User: The target is an SCP domain-containing protein from Mesangiospermae.

Target sequence: MDTSLLIRYQRDKKSCQFADMSSTKYGMNQLWASGIPVTPQAAVESWVEKKKYYNNVNNTCAPHHNCGVYKQVVWRNSTEVGCAQAKCSKDHVTLIICLYYPPGNVIGQKPY

Starting nanobody, numbered sequentially rather than by an antibody scheme: EVQLVESGGGLVQAGGSLRLSCVASGISLEGNNLAWYRQPPGNERDWVATILYTFTSAADSVKGRFTVSRDNAKNTLYLQMNSLEPEDTATYYCWDQQYRIWGQGTLVTVSS

Here is the predicted structure of the unmutated complex.
Amino acid sequence: MDTSLLIRYQRDKKSCQFADMSSTKYGMNQLWASGIPVTPQAAVESWVEKKKYYNNVNNTCAPHHNCGVYKQVVWRNSTEVGCAQAKCSKDHVTLIICLYYPPGNVIGQKPY
Amino acid sequence: EVQLVESGGGLVQAGGSLRLSCVASGISLEGNNLAWYRQPPGNERDWVATILYTFTSAADSVKGRFTVSRDNAKNTLYLQMNSLEPEDTATYYCWDQQYRIWGQGTLVTVSS
Repeated sequence: MDTSLLIRYQRDKKSCQFADMSSTKYGMNQLWASGIPVTPQAAVESWVEKKKYYNNVNNTCAPHHNCGVYKQVVWRNSTEVGCAQAKCSKDHVTLIICLYYPPGNVIGQKPY
Repeated sequence: EVQLVESGGGLVQAGGSLRLSCVASGISLEGNNLAWYRQPPGNERDWVATILYTFTSAADSVKGRFTVSRDNAKNTLYLQMNSLEPEDTATYYCWDQQYRIWGQGTLVTVSS
């Protein structure tokens, strides 16, 4: 597993901005939270909560919801995951990023 | 179209109360990481309160006076503000961290 992207992001995080999602060989989930200490486990749990909106039979998501974060967490072919967190003192912001390899959410495919 | 629209701001005397609303359209707020921020005149936007699942947290300056809550049936985030002080004067914004969108803001003015 290559975690160098996460390490570079952690080193450059003076402002705690969302990570640049431009091209990478990984699938990515991220959570930005102010005022609540968030662990990688809690972030993953929040993404898994979207399961209740996902219909695997026809690979659809309930209207007005986004199931991509859930589908990435449970993506069968994603065999490696790496997560990191960054904190800034302003507003007690925590940024959690998880990278998945091979990437999930491939158009036309189901997570399981 | 995804939108957050704040309302409930206005002029209130010190010691008074207001309840702000943030109504979402085009997305569901259920299960999302949501926050209130405020921007005092001439100052930067500051964090006020956050709700994630059943957990809530508020900035020390408003703790005990402001309460954040969510009504999933109405797709609405609330901020109950009690014991208002002139220092609470600001434009208040809601923030959906899942979709990374801001509302347009509602002005609260607290007179002495």

Reply: Every structure and outcome here is a computed prediction, with no binding measurements behind it.

User: What does the binder mutation Q97F, in CDR3, do?

Reply: Predicted affinity falls, so the starting design remains the incumbent, the best so far. Neither version is placed reliably on the target, which leaves no contacts to explain the drop.

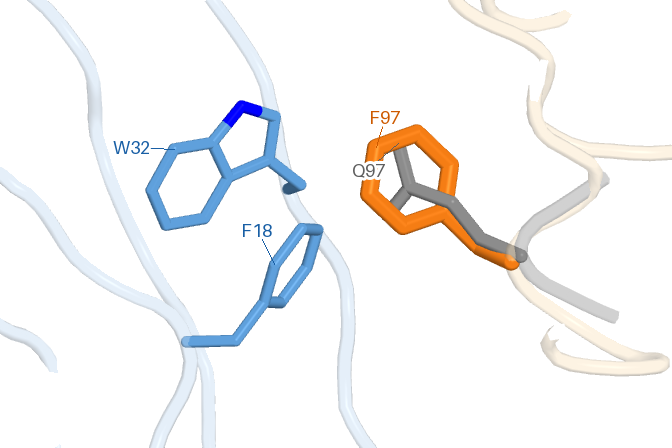
Q97F with the old binder laid onto the new pose, showing the old side chain in gray, the new one in orange, and target F18 and W32 in blue. Only one of the repeated predictions is pictured each time, with dashes for its possible hydrogen bonds; the text goes by what most predictions agree on, which may be fewer bonds.

User: And Q98F, one position along?

Reply: Predicted affinity rises, and this becomes the incumbent. The binder now has a well-defined pose, with F98 resting against target K50, N66 and V69. The ring probably supplies a nonpolar anchor, covering the valine and the hydrocarbon part of the lysine.

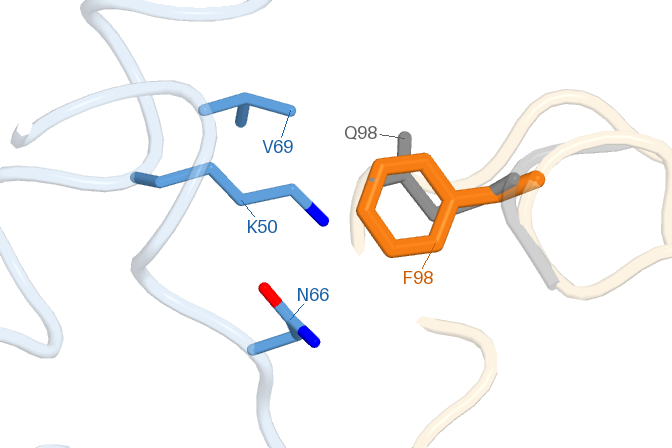
Q98F beside target K50, N66 and V69.

User: What comes of E30D in CDR1?

Reply: Predicted affinity is about level, so the incumbent stays. Both acids hydrogen-bond to and lie against target Y53, and the shorter aspartate adds a salt bridge to target K52. That pairing may only just repay the cost of stripping water from the charges.

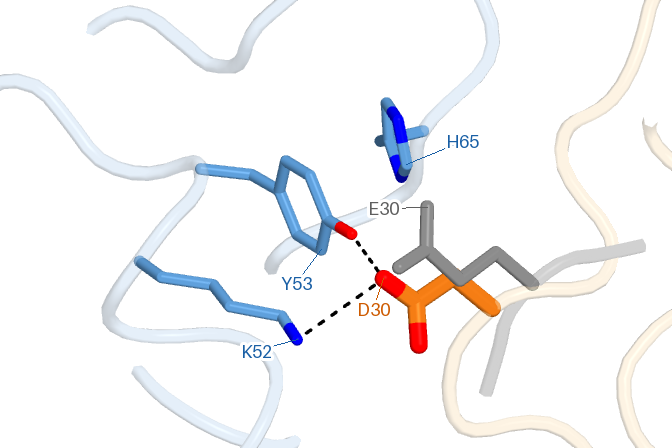
E30D with target K52, Y53 and H65.

User: Suppose E30D comes together with F55L in CDR2.

Reply: The pair raises predicted affinity, and both mutations are carried forward. D30 again pairs with target K52 and hydrogen-bonds to target Y53, while L55 sits against target I36, which F55 only grazed. Since E30D alone was neutral, the leucine probably makes the difference, perhaps by fitting the isoleucine better. The interface also shifts: binder W95 and Q97 gain contact with target F18, while binder W47, T50 and Q97 lose hydrogen bonds to target S34.

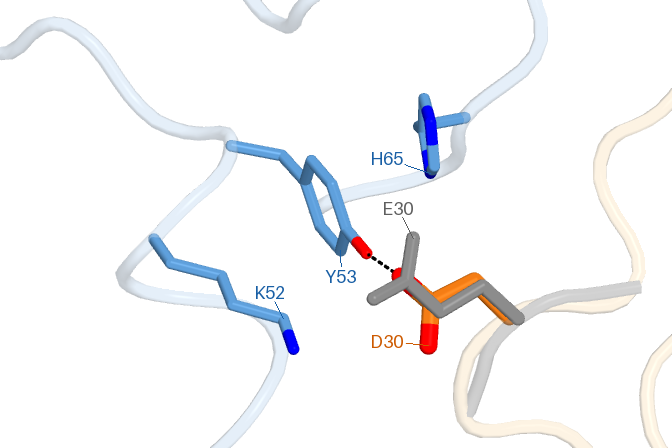
E30D near target K52, Y53 and H65.

User: How about D30N with N33D, both in CDR1?

Reply: Predicted affinity falls sharply, and neither is kept. N30 holds the hydrogen bond to target Y53 but loses the salt bridge. N33 bonded to the backbone of target W32 and lay against A33, whereas D33 only brushes that strand. A charge may be unwelcome on such a nonpolar patch, though this step cannot separate the two mutations.

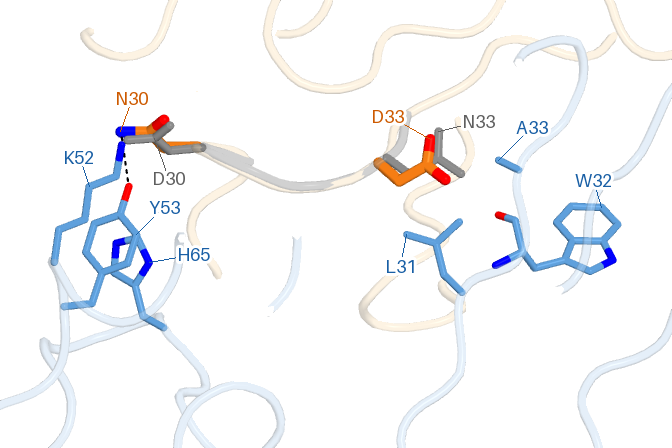
D30N and N33D with target L31, W32, A33, K52, Y53 and H65.

User: What does N33V do by itself?

Reply: It brings a large rise in predicted affinity and joins the incumbent. Valine gives up the hydrogen bond to the backbone of target W32 and nestles against target L31 as well as A33. Nonpolar contact seems to be worth more here than the polar bond, even though binder Y53 also loses its bond to the backbone of target S46.

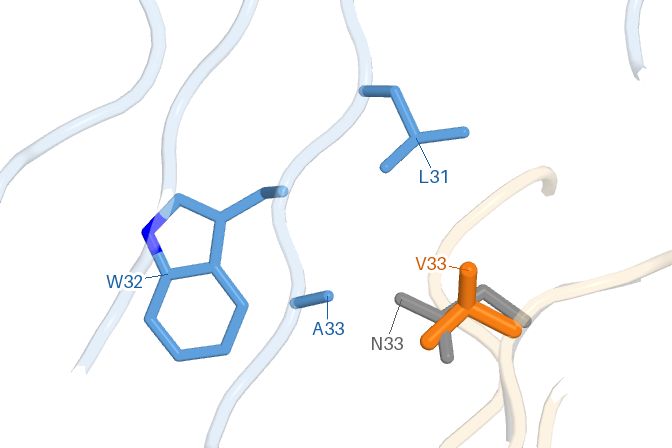
N33V against target L31, W32 and A33.

User: And N32D next door?

Reply: Predicted affinity hardly moves, so N32 stays. Its hydrogen bond to target K50 becomes a salt bridge, while the backbone of binder D30 loses a bond to the same lysine. The gain and the loss may cancel.

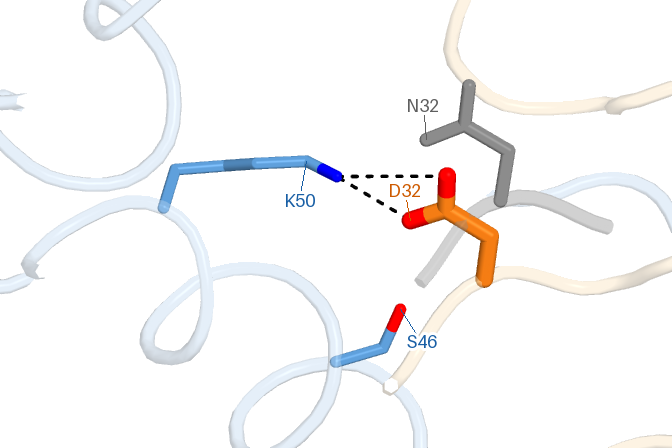
N32D with target S46 and K50.

User: What happens with T50F in CDR2?

Reply: There is a steep fall in predicted affinity, and the mutation is dropped. T50 hydrogen-bonds to the backbone of target S34 and touches I36; with phenylalanine, the binder has no dependable pose. The ring cannot make that bond and is probably too bulky for the space.

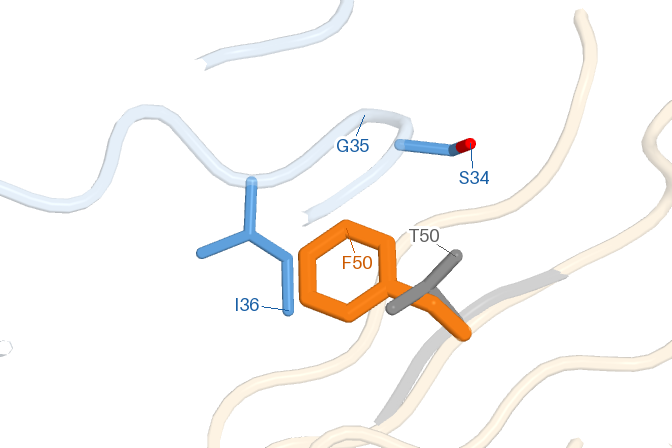
T50F, with the variant laid onto the earlier design's pose, beside target S34, G35 and I36.

User: How does Q97V in CDR3 fare?

Reply: Predicted affinity falls a long way, leaving the incumbent in place. Q97 lies along target F18, L31 and W32, and the valine variant cannot be placed with confidence. A short, branched side chain may lack the reach this site needs, however nonpolar its neighbours are.

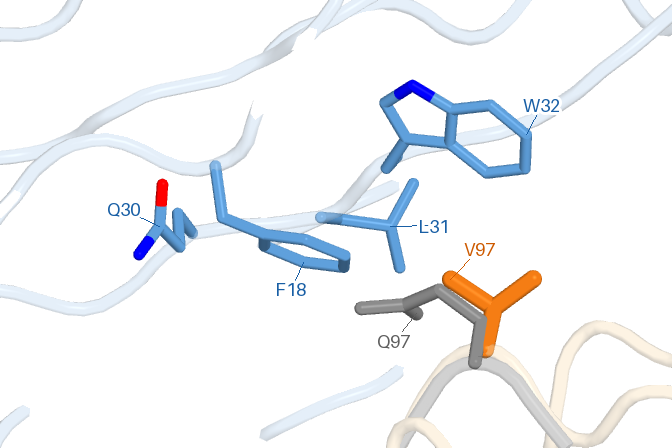
Q97V with target F18, Q30, L31 and W32.

User: What about N32A in CDR1 plus Y99E in CDR3?

Reply: Together they send predicted affinity far down, and both are discarded. In the incumbent, N32 hydrogen-bonds to target K50, and Y99 leans on target N66 and bonds to its backbone. The variant has no settled pose. Removing both supports may be the cause, but their shares are unknown.

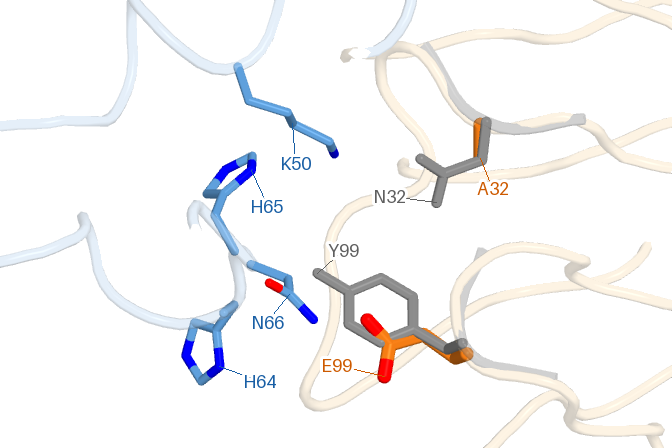
Y99E and N32A with target K50, H64, H65 and N66.

User: And Y99N alone?

Reply: Predicted affinity falls, so tyrosine stays. Asparagine keeps neither interaction with target N66 and finds no lasting substitute. It can form hydrogen bonds, but is probably too short to reach this loop.

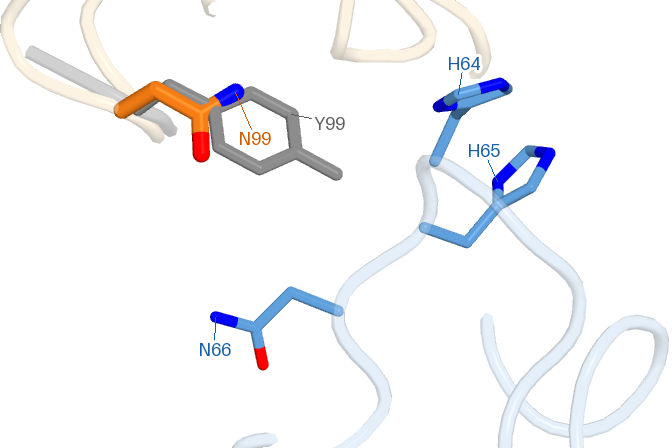
Y99N near target H64, H65 and N66.

User: What is the effect of F98H?

Reply: A large fall in predicted affinity, and F98 is retained. Histidine still meets target K50 and V69 but no longer N66. Its smaller, more polar ring may cover the patch less well, although the contact change looks modest for such a drop.

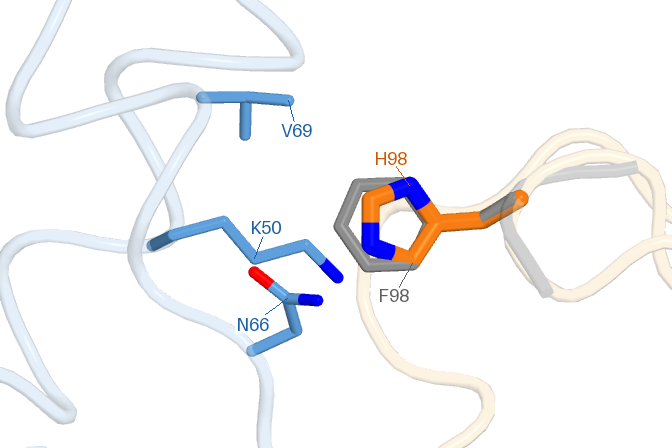
F98H with target K50, N66 and V69.

User: How does Y99L compare with the incumbent?

Reply: Predicted affinity falls heavily, and the incumbent stands. Leucine loses the tyrosine's packing and backbone bond at target N66 and makes no stable contact of its own. Hydrophobicity alone apparently cannot replace a long ring tipped with a hydroxyl.

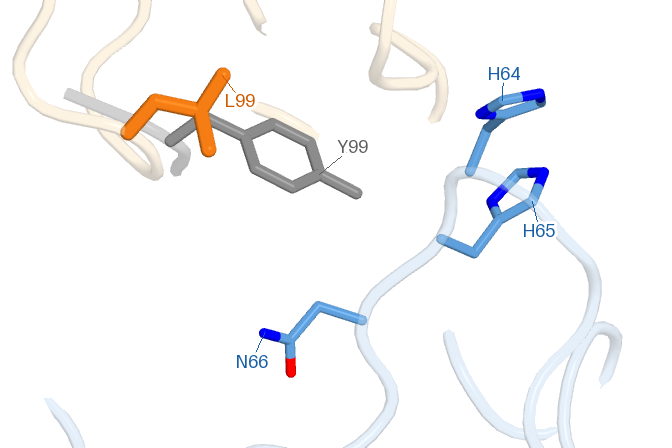
Y99L beside target H64, H65 and N66.

User: What about R100F, also in CDR3?

Reply: Predicted affinity drops steeply, so arginine is kept. Either residue touches target F18, but in the variant binder W95 loses its contact with F18, while binder Y53 regains a bond to the backbone of target S46. The new ring may disturb its neighbours, or the charge may matter; the contacts do not settle it.

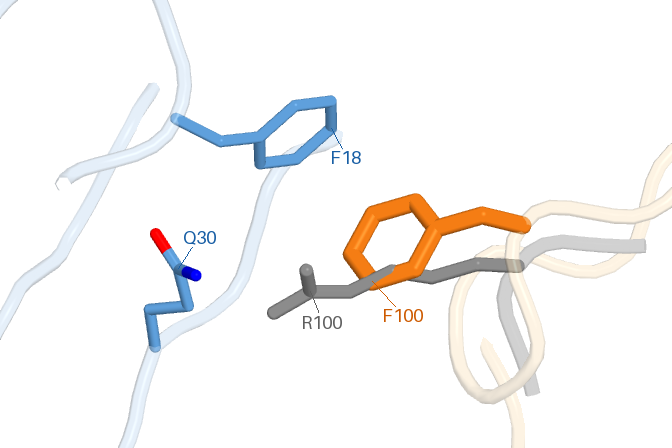
R100F with target F18 and Q30.

User: What does S57Y in CDR2 give?

Reply: Predicted affinity falls markedly, and the mutation is set aside. S57 sits close against target G35 and hydrogen-bonds to its backbone, while the tyrosine variant has no trustworthy pose. So near the target's main chain, there is probably room only for a small residue.

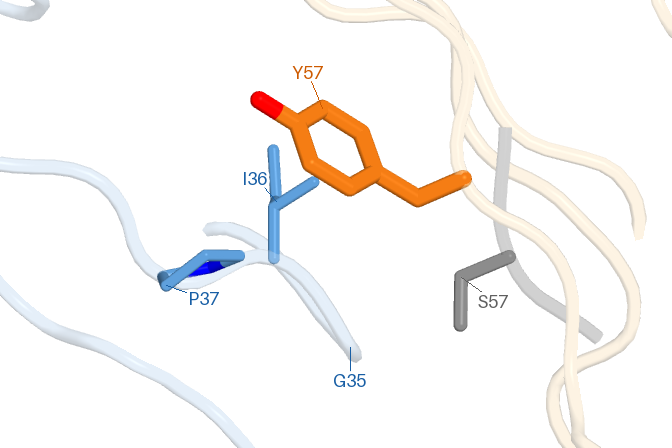
S57Y near target G35, I36 and P37.

User: And T56Y in CDR2 combined with Q97M in CDR3?

Reply: This step lowers predicted affinity greatly, and neither mutation survives. Binder position 56 only skims target I36 before and after, and M97 meets target F18, L31 and W32 as glutamine does. The contacts do not explain the loss, and it cannot be assigned to either mutation.

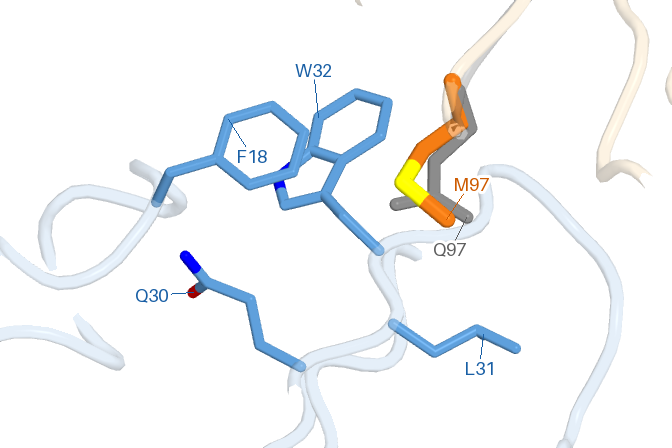
Q97M with target F18, Q30, L31 and W32.

User: What if F98Q restores the starting residue there?

Reply: Predicted affinity falls, and phenylalanine stays. Glutamine trades the ring's packing on target K50, N66 and V69 for a hydrogen bond to K50. Binder Y99 also loses its hold on target N66, and binder Q97 leaves target L31 while gaining a bond to the backbone of W32. This suggests that F98 also helps position its CDR3 neighbours.

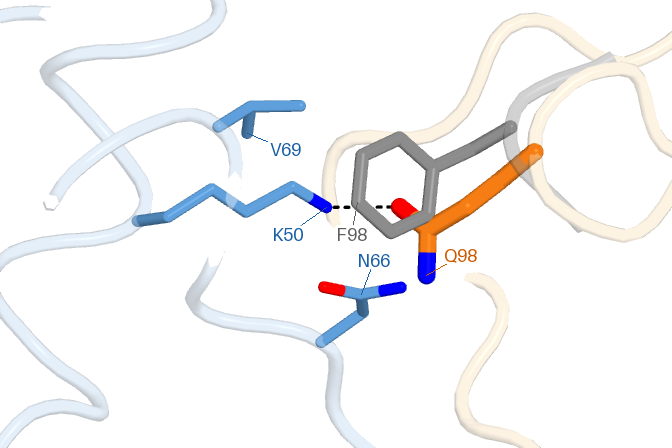
F98Q beside target K50, N66 and V69.

User: How does Y53F in the binder's CDR2 turn out?

Reply: Predicted affinity rises, making this the incumbent. The ring keeps its contact with target S46 and E49 and adds E45 on the same helix. The hydroxyl had no hydrogen bond to the target in the previous incumbent, so removing it may let the ring settle more easily.

Shifts elsewhere may contribute. Binder V2 now touches target H64, and binder S28 bonds to and lies against target Y53. In exchange, binder G26 and S28 lose backbone bonds to target H64, and S28 leaves target H65.

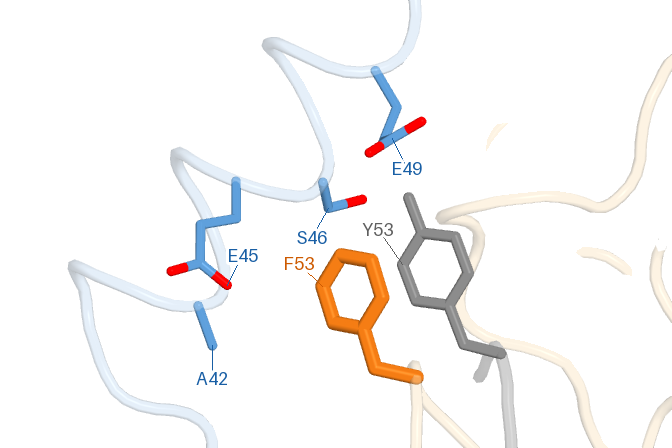
Binder Y53F with target A42, E45, S46 and E49.

User: Which design is best overall?

Reply: The one carrying E30D, N33V, Y53F, F55L and Q98F. Its predicted affinity is far above the starting design's, and its interface is modelled with confidence.

Final sequence: EVQLVESGGGLVQAGGSLRLSCVASGISLDGNVLAWYRQPPGNERDWVATILFTLTSAADSVKGRFTVSRDNAKNTLYLQMNSLEPEDTATYYCWDQFYRIWGQGTLVTVSS

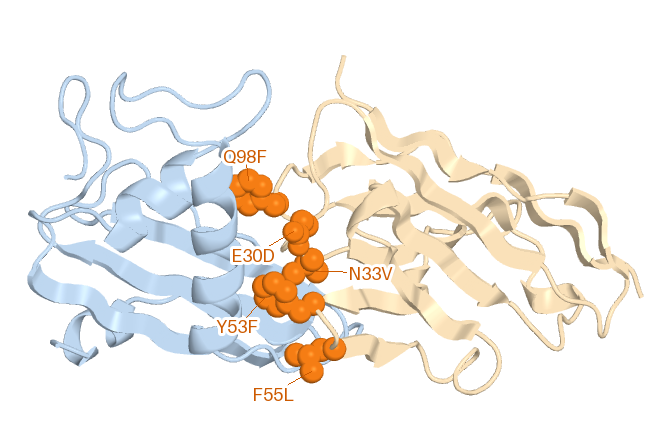
The whole final complex, with the target in pale blue, the binder in pale orange, and side chains that differ from the start as orange spheres.

User: So what does this target want from a binder?

Reply: The predictions favor well-fitted nonpolar side chains at four binder positions: phenylalanine at 98 against target K50, N66 and V69; valine at 33 against target L31 and A33; leucine at 55 against target I36; and phenylalanine at 53 along the target helix bearing E45, S46 and E49.

They also favor keeping the binder's small hydroxyl residues T50 and S57, which bond to the target backbone at S34 and G35. In CDR3 they prefer Q97 and R100 beside target F18, and Y99 against the target loop containing H65 and N66.

New salt bridges from binder positions 30 or 32 bring no clear predicted gain alone. The changes to avoid are bulky rings at 50 and 57, polar replacements at 98, shorter side chains at 99, nonpolar swaps at 97 and 100, and possibly a negative charge at 33.